# Side-chain replacements in a minibinder against 4a-hydroxytetrahydrobiopterin dehydratase

The target is 4a-hydroxytetrahydrobiopterin dehydratase from a Flavobacteriaceae bacterium.

Target sequence: MTLYTSNTYAIALEEAAEHWHWLNGALNAEFLFLDFKEAFAFMQQVANLAENHQHHPDWQNIYNKVQIRLHTHDQKAVTDLDIELAKSISALYEKLISAKI

Starting binder sequence: SEEEKENYKKAVKLYEKFAEKLEKVIEKVKKVKPEDKFKKALFALRLRNFSRIINTLEEAYKPPEAEEVIKRLFKLLEKLEKELEKLQ

The predicted pose of the binder on its target:
């Protein structure tokens, strides 16, 4: 299991790096939608991704915004689990938003 | 070493070029019409995130890893700029 730092996470994320930033030892992203229904539908799909990955986010929703924080609690670090889930979430978001723009 | 100093100078130049490009794209986003408010917010969010990433690298001053990250961010920023130009 690889541990990541503020200097190494972005390259591991590849194109998903445009969505995620490092803050307080975790990957952080904010996703914006047209309205609450679109934001909630996204969260339902992220929940499915989290179950498939067996890795779950710290997150919150405020109307049309979904804020997601990823880290691996028992490692007290960002790991491959966080990177892979982040890439999946980013790919999902890009698919959803490309249909609306 | 002389190689380490040269790698550092190279990374600093890339950082400066990226910062200049980022500022220019930020100015273009400010000119997006009000009726494109949602797209304007999406572009602004991406640009803020690029700023956060590059500021983290500046603090670390780790040239080998920083150079690769900066090059990837350049490609993403150019893609974003092309998408932005389609609005104008």
């Amino acid at each position: 299991m690889t541990l990541y730092t503020s200097n190494t996470y972005a390259i591991a994320l590849e194109e998903a790096a445009e969505h995620w930033h490092w803050l307080n030892g975790a990957l952080n992203a904010e996703f914006l939608f047209l309205d609450f229904k679109e934001a909630f539908a996204f969260m339902q799909q992220v929940a499915n991704l989290a179950e498939n990955h067996q890795h779950h986010p710290d997150w919150q929703n405020i109307y049309n915004k979904v804020q997601i924080r990823l880290h691996t609690h028992d490692q007290k670090a960002v790991t491959d689990l966080d990177i892979e889930l982040a890439k999946s979430i980013s790919a999902l978001y890009e698919k959803l938003i490309s249909a609306k723009i | 070493s002389e190689e380490e100093k040269e790698n550092y100078k190279k990374a600093v130049k890339l950082y400066e070029k990226f910062a200049e490009k980022l500022e220019k794209v930020i100015e273009k986003v400010k000119k997006v019409k009000p009726e494109d408010k949602f797209k304007k917010a999406l572009f602004a969010l991406r640009l803020r995130n690029f700023s956060r990433i590059i500021n983290t690298l500046e603090e670390a001053y780790k040239p080998p890893e920083a150079e690769e990250v900066i090059k990837r961010l350049f490609k993403l920023l150019e893609k974003l700029e092309k998408e932005l130009e389609k609005l104008q």

All structures and binding outcomes here are computed predictions, and none comes from an experiment.

## Helix 2 and the target surface around L32

Round 1 makes F38->K in the binder's second helix, and predicted binding drops sharply. F38 rests on target L32, F33, L34 and I97, whereas the lysine variant finds no reliable pose. A charged amine is probably a poor substitute for a ring on this hydrophobic patch. The starting design remains the reference, the best so far.

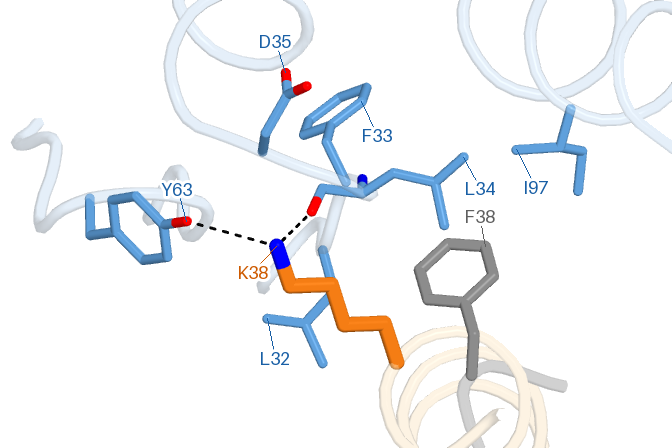
F38->K beside target L32, F33, L34 and I97, with the old side chain gray, the new one orange and target residues blue. Throughout, dashed lines are the polar contacts of just the one model drawn; the text counts only contacts that most of the models share.

Round 2 combines F38->E, L42->I, I53->V and L57->F, and the modelled interface is plausibly less stable. E38 reaches only target L34, although I42 covers the patch that F38 occupied. V53 meets target H21 and F57 meets target A10, while binder N49 loses backbone hydrogen bonds. The acid is a likely liability, but all four replacements are dropped with their effects unresolved.

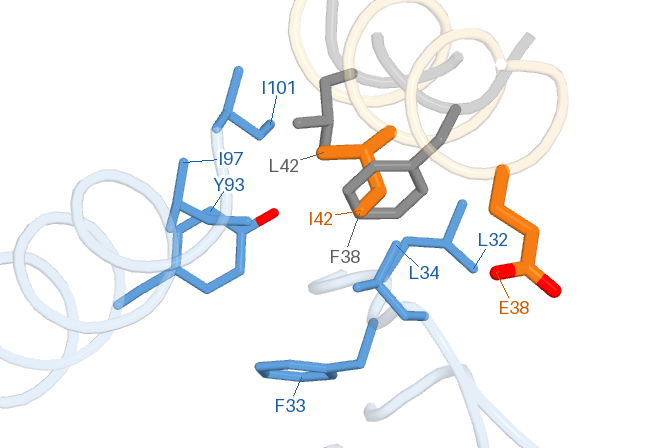
L42->I and F38->E near target L32, F33, L34 and I97.

With L45->Q and R46->K in round 3, the predicted grip tightens. Where leucine merely lies against target E30, glutamine hydrogen-bonds to that residue and its backbone and also touches target L32. K46 preserves the salt bridges to target E18 and E94 but gives up a hydrogen bond to target H19. An amide plausibly suits the acidic neighbor better than leucine does, though only the pair is tested. This variant becomes the reference.

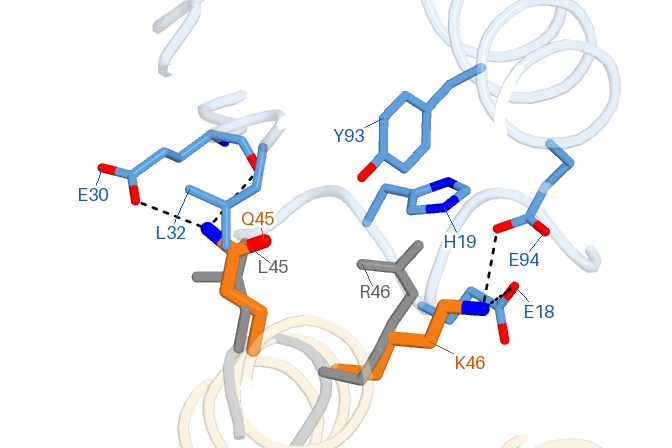
R46->K and L45->Q among target E18, E30, L32 and E94.

Round 4 introduces F38->A, L42->F, F50->L and Y61->K, and computed binding falls steeply. No dependable pose emerges. Removing the rings that cover the target's L32 patch and E18 may contribute, but the replacements cannot be judged separately. The reference stands.

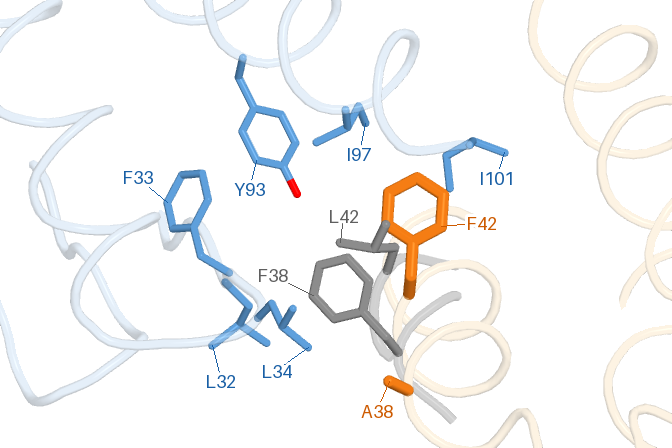
L42->F and F38->A near target L32, F33, L34 and I97.

After F38->L, K46->R, Y61->Q and V69->I in round 5, the interface is predicted to be much less stable. L38 only grazes target F33 and L34, R46 keeps the salt bridges without the packing on target E18, and I69 retains target I11 but loses target A10. Position 61 has no steady contact either way. Several thinner contacts may add up, and the set is discarded.

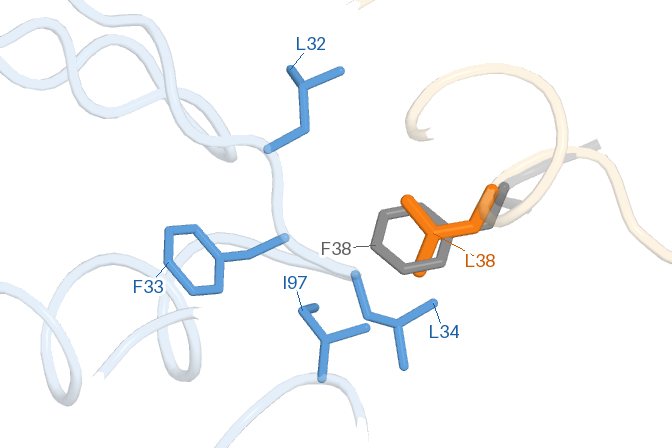
F38->L beside target L32, F33, L34 and I97.

Round 6 brings N7->L, K9->E, F38->Y and Y61->F, and the modelled grip becomes firmer. Only position 38 contacts the target consistently. Tyrosine stays on target L32, F33 and L34, loses target I97, and adds a hydrogen bond to the target L32 backbone. That bond is an attractive explanation, although the other replacements could act indirectly. All four enter the reference.

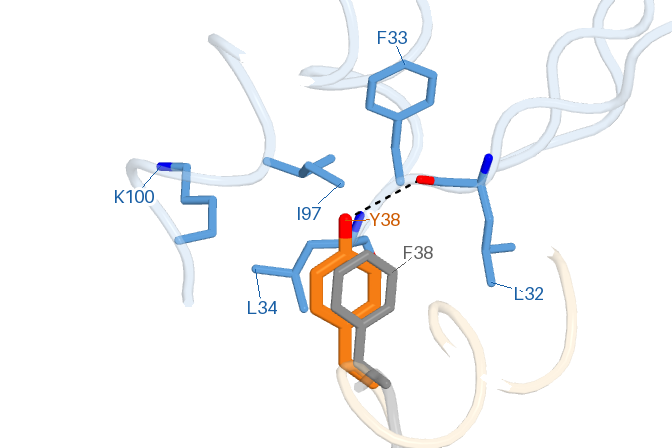
F38->Y beside target L32, F33, L34 and I97.

## The two ends of helix 2

With R52->Q and A60->Q in round 7, predicted binding stays about level. Q52 remains against target H21 and adds a hydrogen bond to it. Q60 bonds to target S6 while preserving its backbone bond to target N7. These polar contacts may only repay the cost of displacing water, and neither replacement is kept.

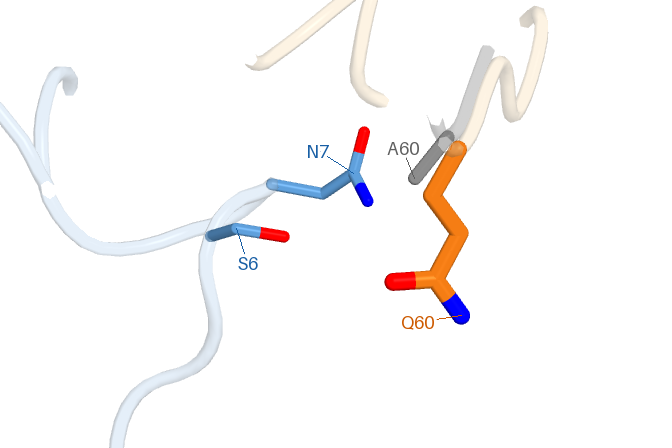
A60->Q next to target S6 and N7.

Round 8 tests T56->R alone, and the computed interface is far less stable. Arginine keeps threonine's contact with target S6 and extends to target W22, bonding to its backbone. Meanwhile, binder N49 trades its backbone bonds with target A17 and W20 for one with target H19. The long side chain may disturb the seating of the helix, and the reference retains threonine.

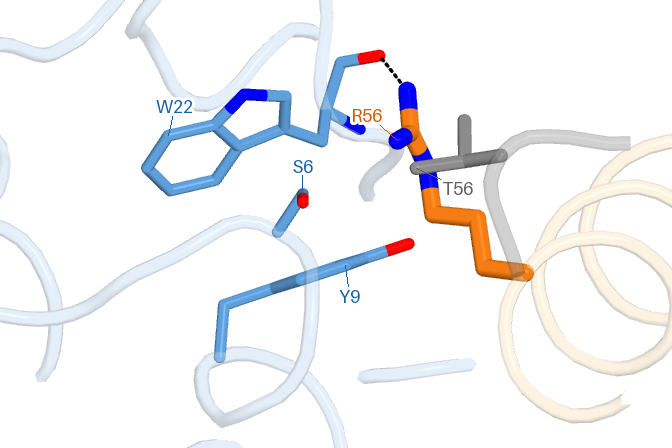
T56->R near target S6, Y9 and W22.

In round 9, Y38->L neither tightens nor loosens the predicted grip appreciably. Leucine touches only target L34 and cannot make tyrosine's hydrogen bond. Neither ring nor bond therefore seems essential in this background, which cautions against attributing rounds 5 and 6 to position 38 alone. Tyrosine stays.

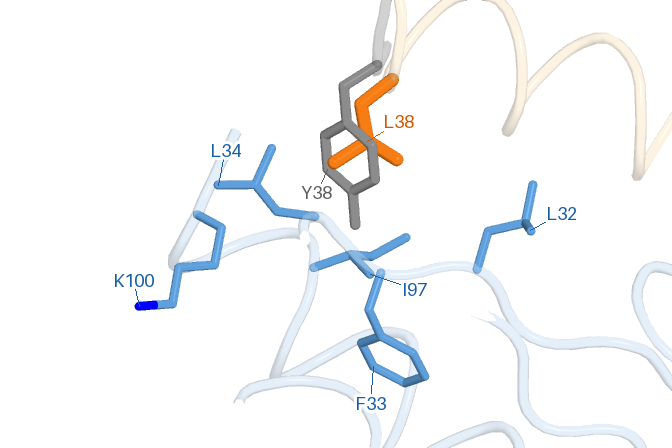
Y38->L beside target L32, F33 and L34.

## Helix 3

Round 10 makes R72->H, and predicted binding rises. Arginine hydrogen-bonds to the backbone of target I11, whereas histidine lies against target I11 and E14 and bonds to the E14 backbone. The compact ring may fit this surface better, even though binder E68 and V69 lose some packing. H72 joins the reference.

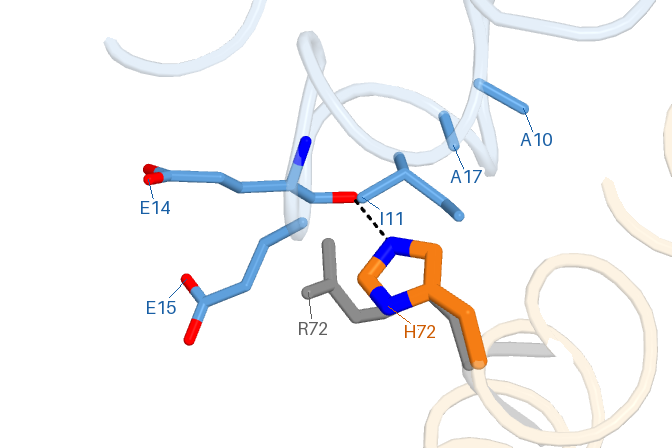
R72->H near target I11, E14 and E15.

After E81->K in round 11, the modelled interface is plausibly more stable. Neither side chain makes steady target contact, yet the pose shifts. Binder K10 and L14 in helix 1 now meet target I11, and L14 also meets target E14, while helix 2 loses some packing. The charge reversal might favor approach to an acidic surface, but direct contacts do not explain it. This variant is the new reference.

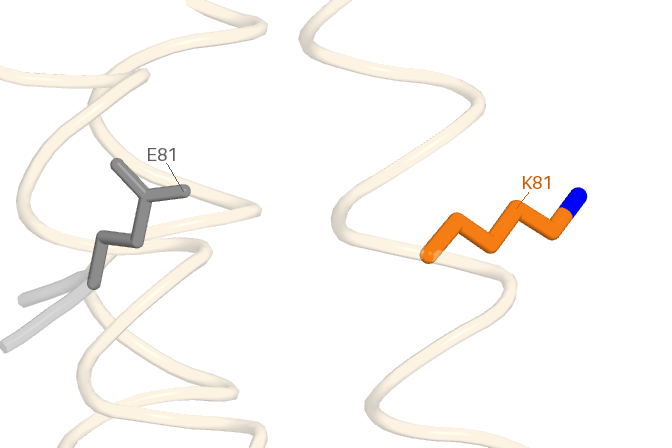
E81->K with the old binder overlaid on the new pose and no target residue near enough to be drawn.

## Helix 1 and the edges of the interface

The predicted grip is essentially unchanged by K21->L and F61->M in round 12. In the shifted pose, K21 forms salt bridges with target E18 and E94, which leucine forfeits. M61 keeps the contact with target I11 but loses target N7. Binder K46 pairs with the same acids, perhaps making K21 dispensable. The reference is retained.

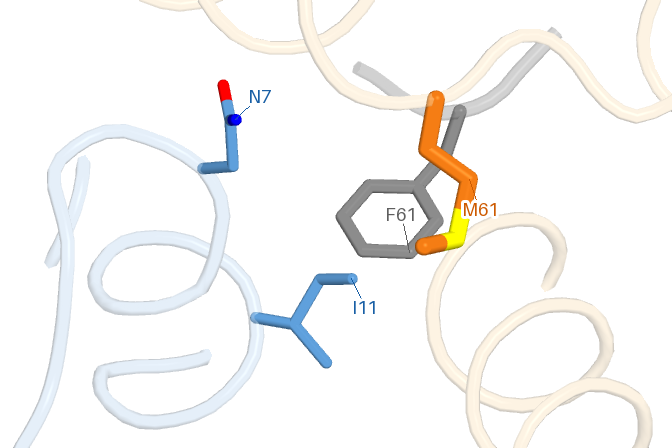
F61->M beside target N7 and I11.

Round 13 applies L7->A and A60->N, and computed binding holds steady. Binder position 7 only brushes target I11 in either form, while N60 settles against target N7, which alanine scarcely reaches. Both positions appear peripheral, and neither replacement is adopted.

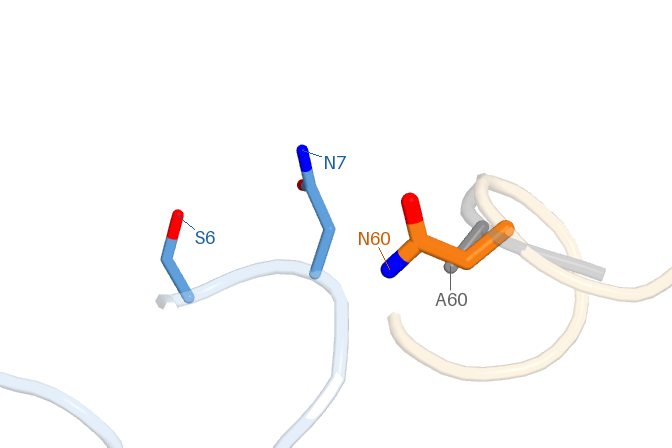
A60->N next to target S6 and N7.

With A11->L and A41->E in round 14, the modelled interface is about as stable as before. The larger side chains reach target I11 and L32, respectively, and E41 forms a salt bridge with target K65. Binder L14 and F18 lose some packing and Y38 loses its hydrogen bond, so gains and losses may cancel. The reference keeps both alanines.

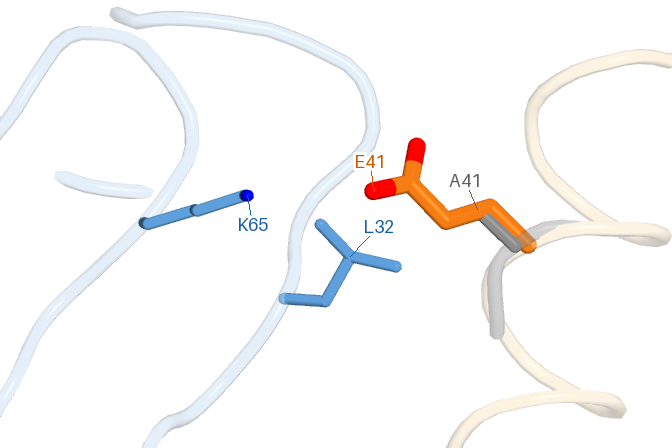
A41->E near target L32 and K65.

In round 15, L7->Q and K39->D leave the predicted grip much the same. Q7 remains marginal to the interface. D39 gives up lysine's contact with target I101, but binder L42 gains one there, possibly compensating. The pair is set aside.

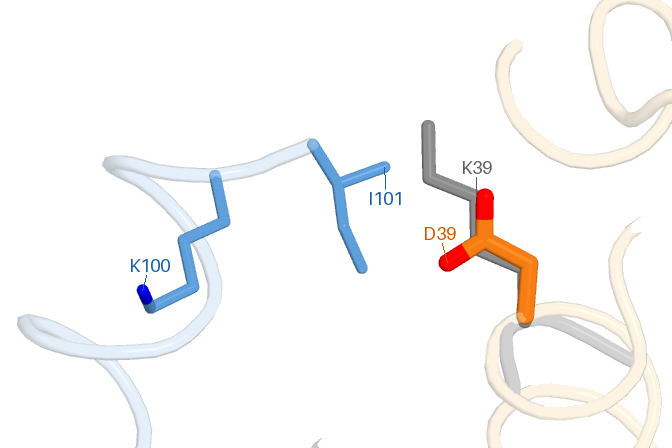
K39->D near target K100 and I101.

Round 16 makes A60->V, and predicted binding stays put. Valine fills out the slight contact with target N7, and binder K17 gains a salt bridge to target E15. As with glutamine and asparagine, extra bulk at position 60 brings no evident benefit, so alanine remains.

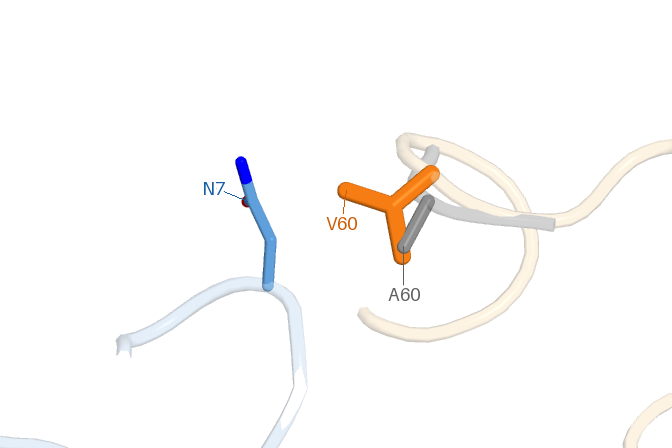
A60->V next to target N7.

## The middle of helix 2

After N49->Y and I53->L in round 17, the computed interface is plausibly less stable. Asparagine lies against target E18, whereas tyrosine moves to target H19 and bonds to the target E30 backbone. L53 preserves the contact with target A17, but binder F18 loses its own. Crowding by the ring is possible, though not isolated, and the reference stands.

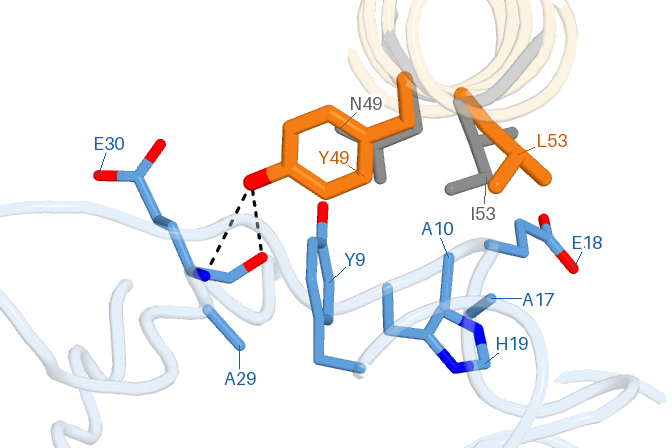
I53->L and N49->Y near target A17, E18, H19 and E30.

Round 18 combines Y38->L, K46->R, I53->R and F61->W, and the predicted grip loosens. L38 again touches only target L34, and R46 preserves the salt bridges. R53 extends beyond target A17 to E18 and H21, bonding to target Y9 and the target W20 backbone. W61 stays on target I11 and bonds to the target N7 backbone, while helix 1 loses some packing. Since L38 alone is neutral in round 9, the other replacements seem likelier causes, perhaps through burial of the R53 charge. None is kept.

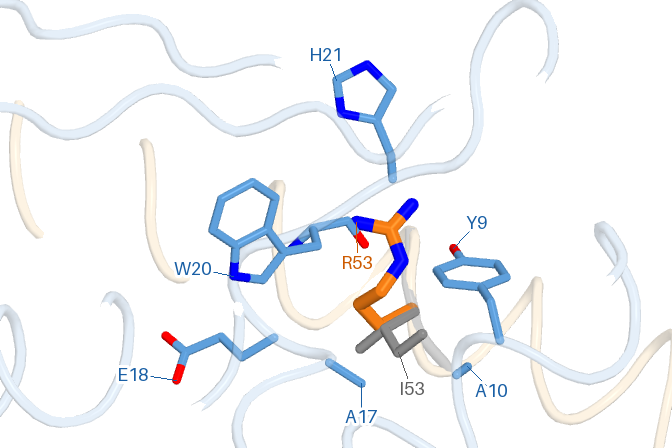
I53->R among target Y9, A17, E18, W20 and H21.

## The resulting interface

The best design is the reference from round 11, carrying N7->L, K9->E, F38->Y, L45->Q, R46->K, Y61->F, R72->H and E81->K. Its interface is modelled with confidence, and it is predicted to bind far better than the starting design.

Final binder sequence: SEEEKELYEKAVKLYEKFAEKLEKVIEKVKKVKPEDKYKKALFAQKLRNFSRIINTLEEAFKPPEAEEVIKHLFKLLEKLKKELEKLQ

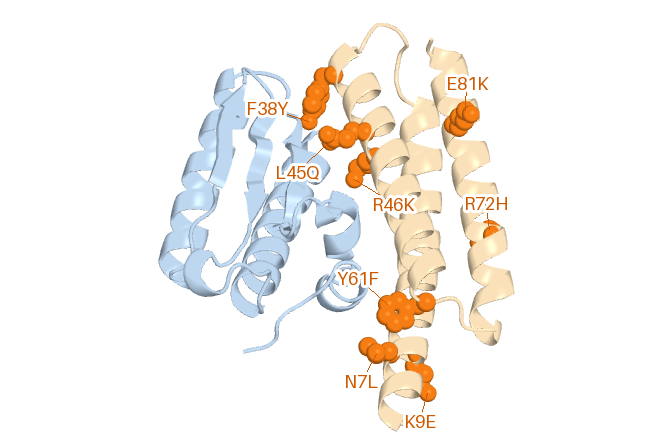
The final complex, with the target pale blue, the binder pale orange and side chains that differ from the start as orange spheres.

The predictions favor an uncharged, substantially hydrophobic side chain at binder position 38, over target L32, F33 and L34. Tyrosine serves, and leucine can suffice. They also favor an amide at 45 facing target E30 and a positive charge at 46 facing target E18 and E94, with glutamine and lysine supported as a pair. Compact N49, I53 and T56 line the binder's second helix, while its L14, F18, L57 and F61 provide nonpolar cover around target A10, I11 and A17. H72 and K81 each improve predicted binding, although neither contacts the target steadily in the final pose.

The clearest replacements to avoid are lysine at 38 and arginine at 56. Bulky side chains at 49 and 53 are suspect on the weaker evidence of combined changes. Binder positions 7 and 60 tolerate variety, and extra hydrogen bonds or salt bridges do not by themselves raise predicted affinity.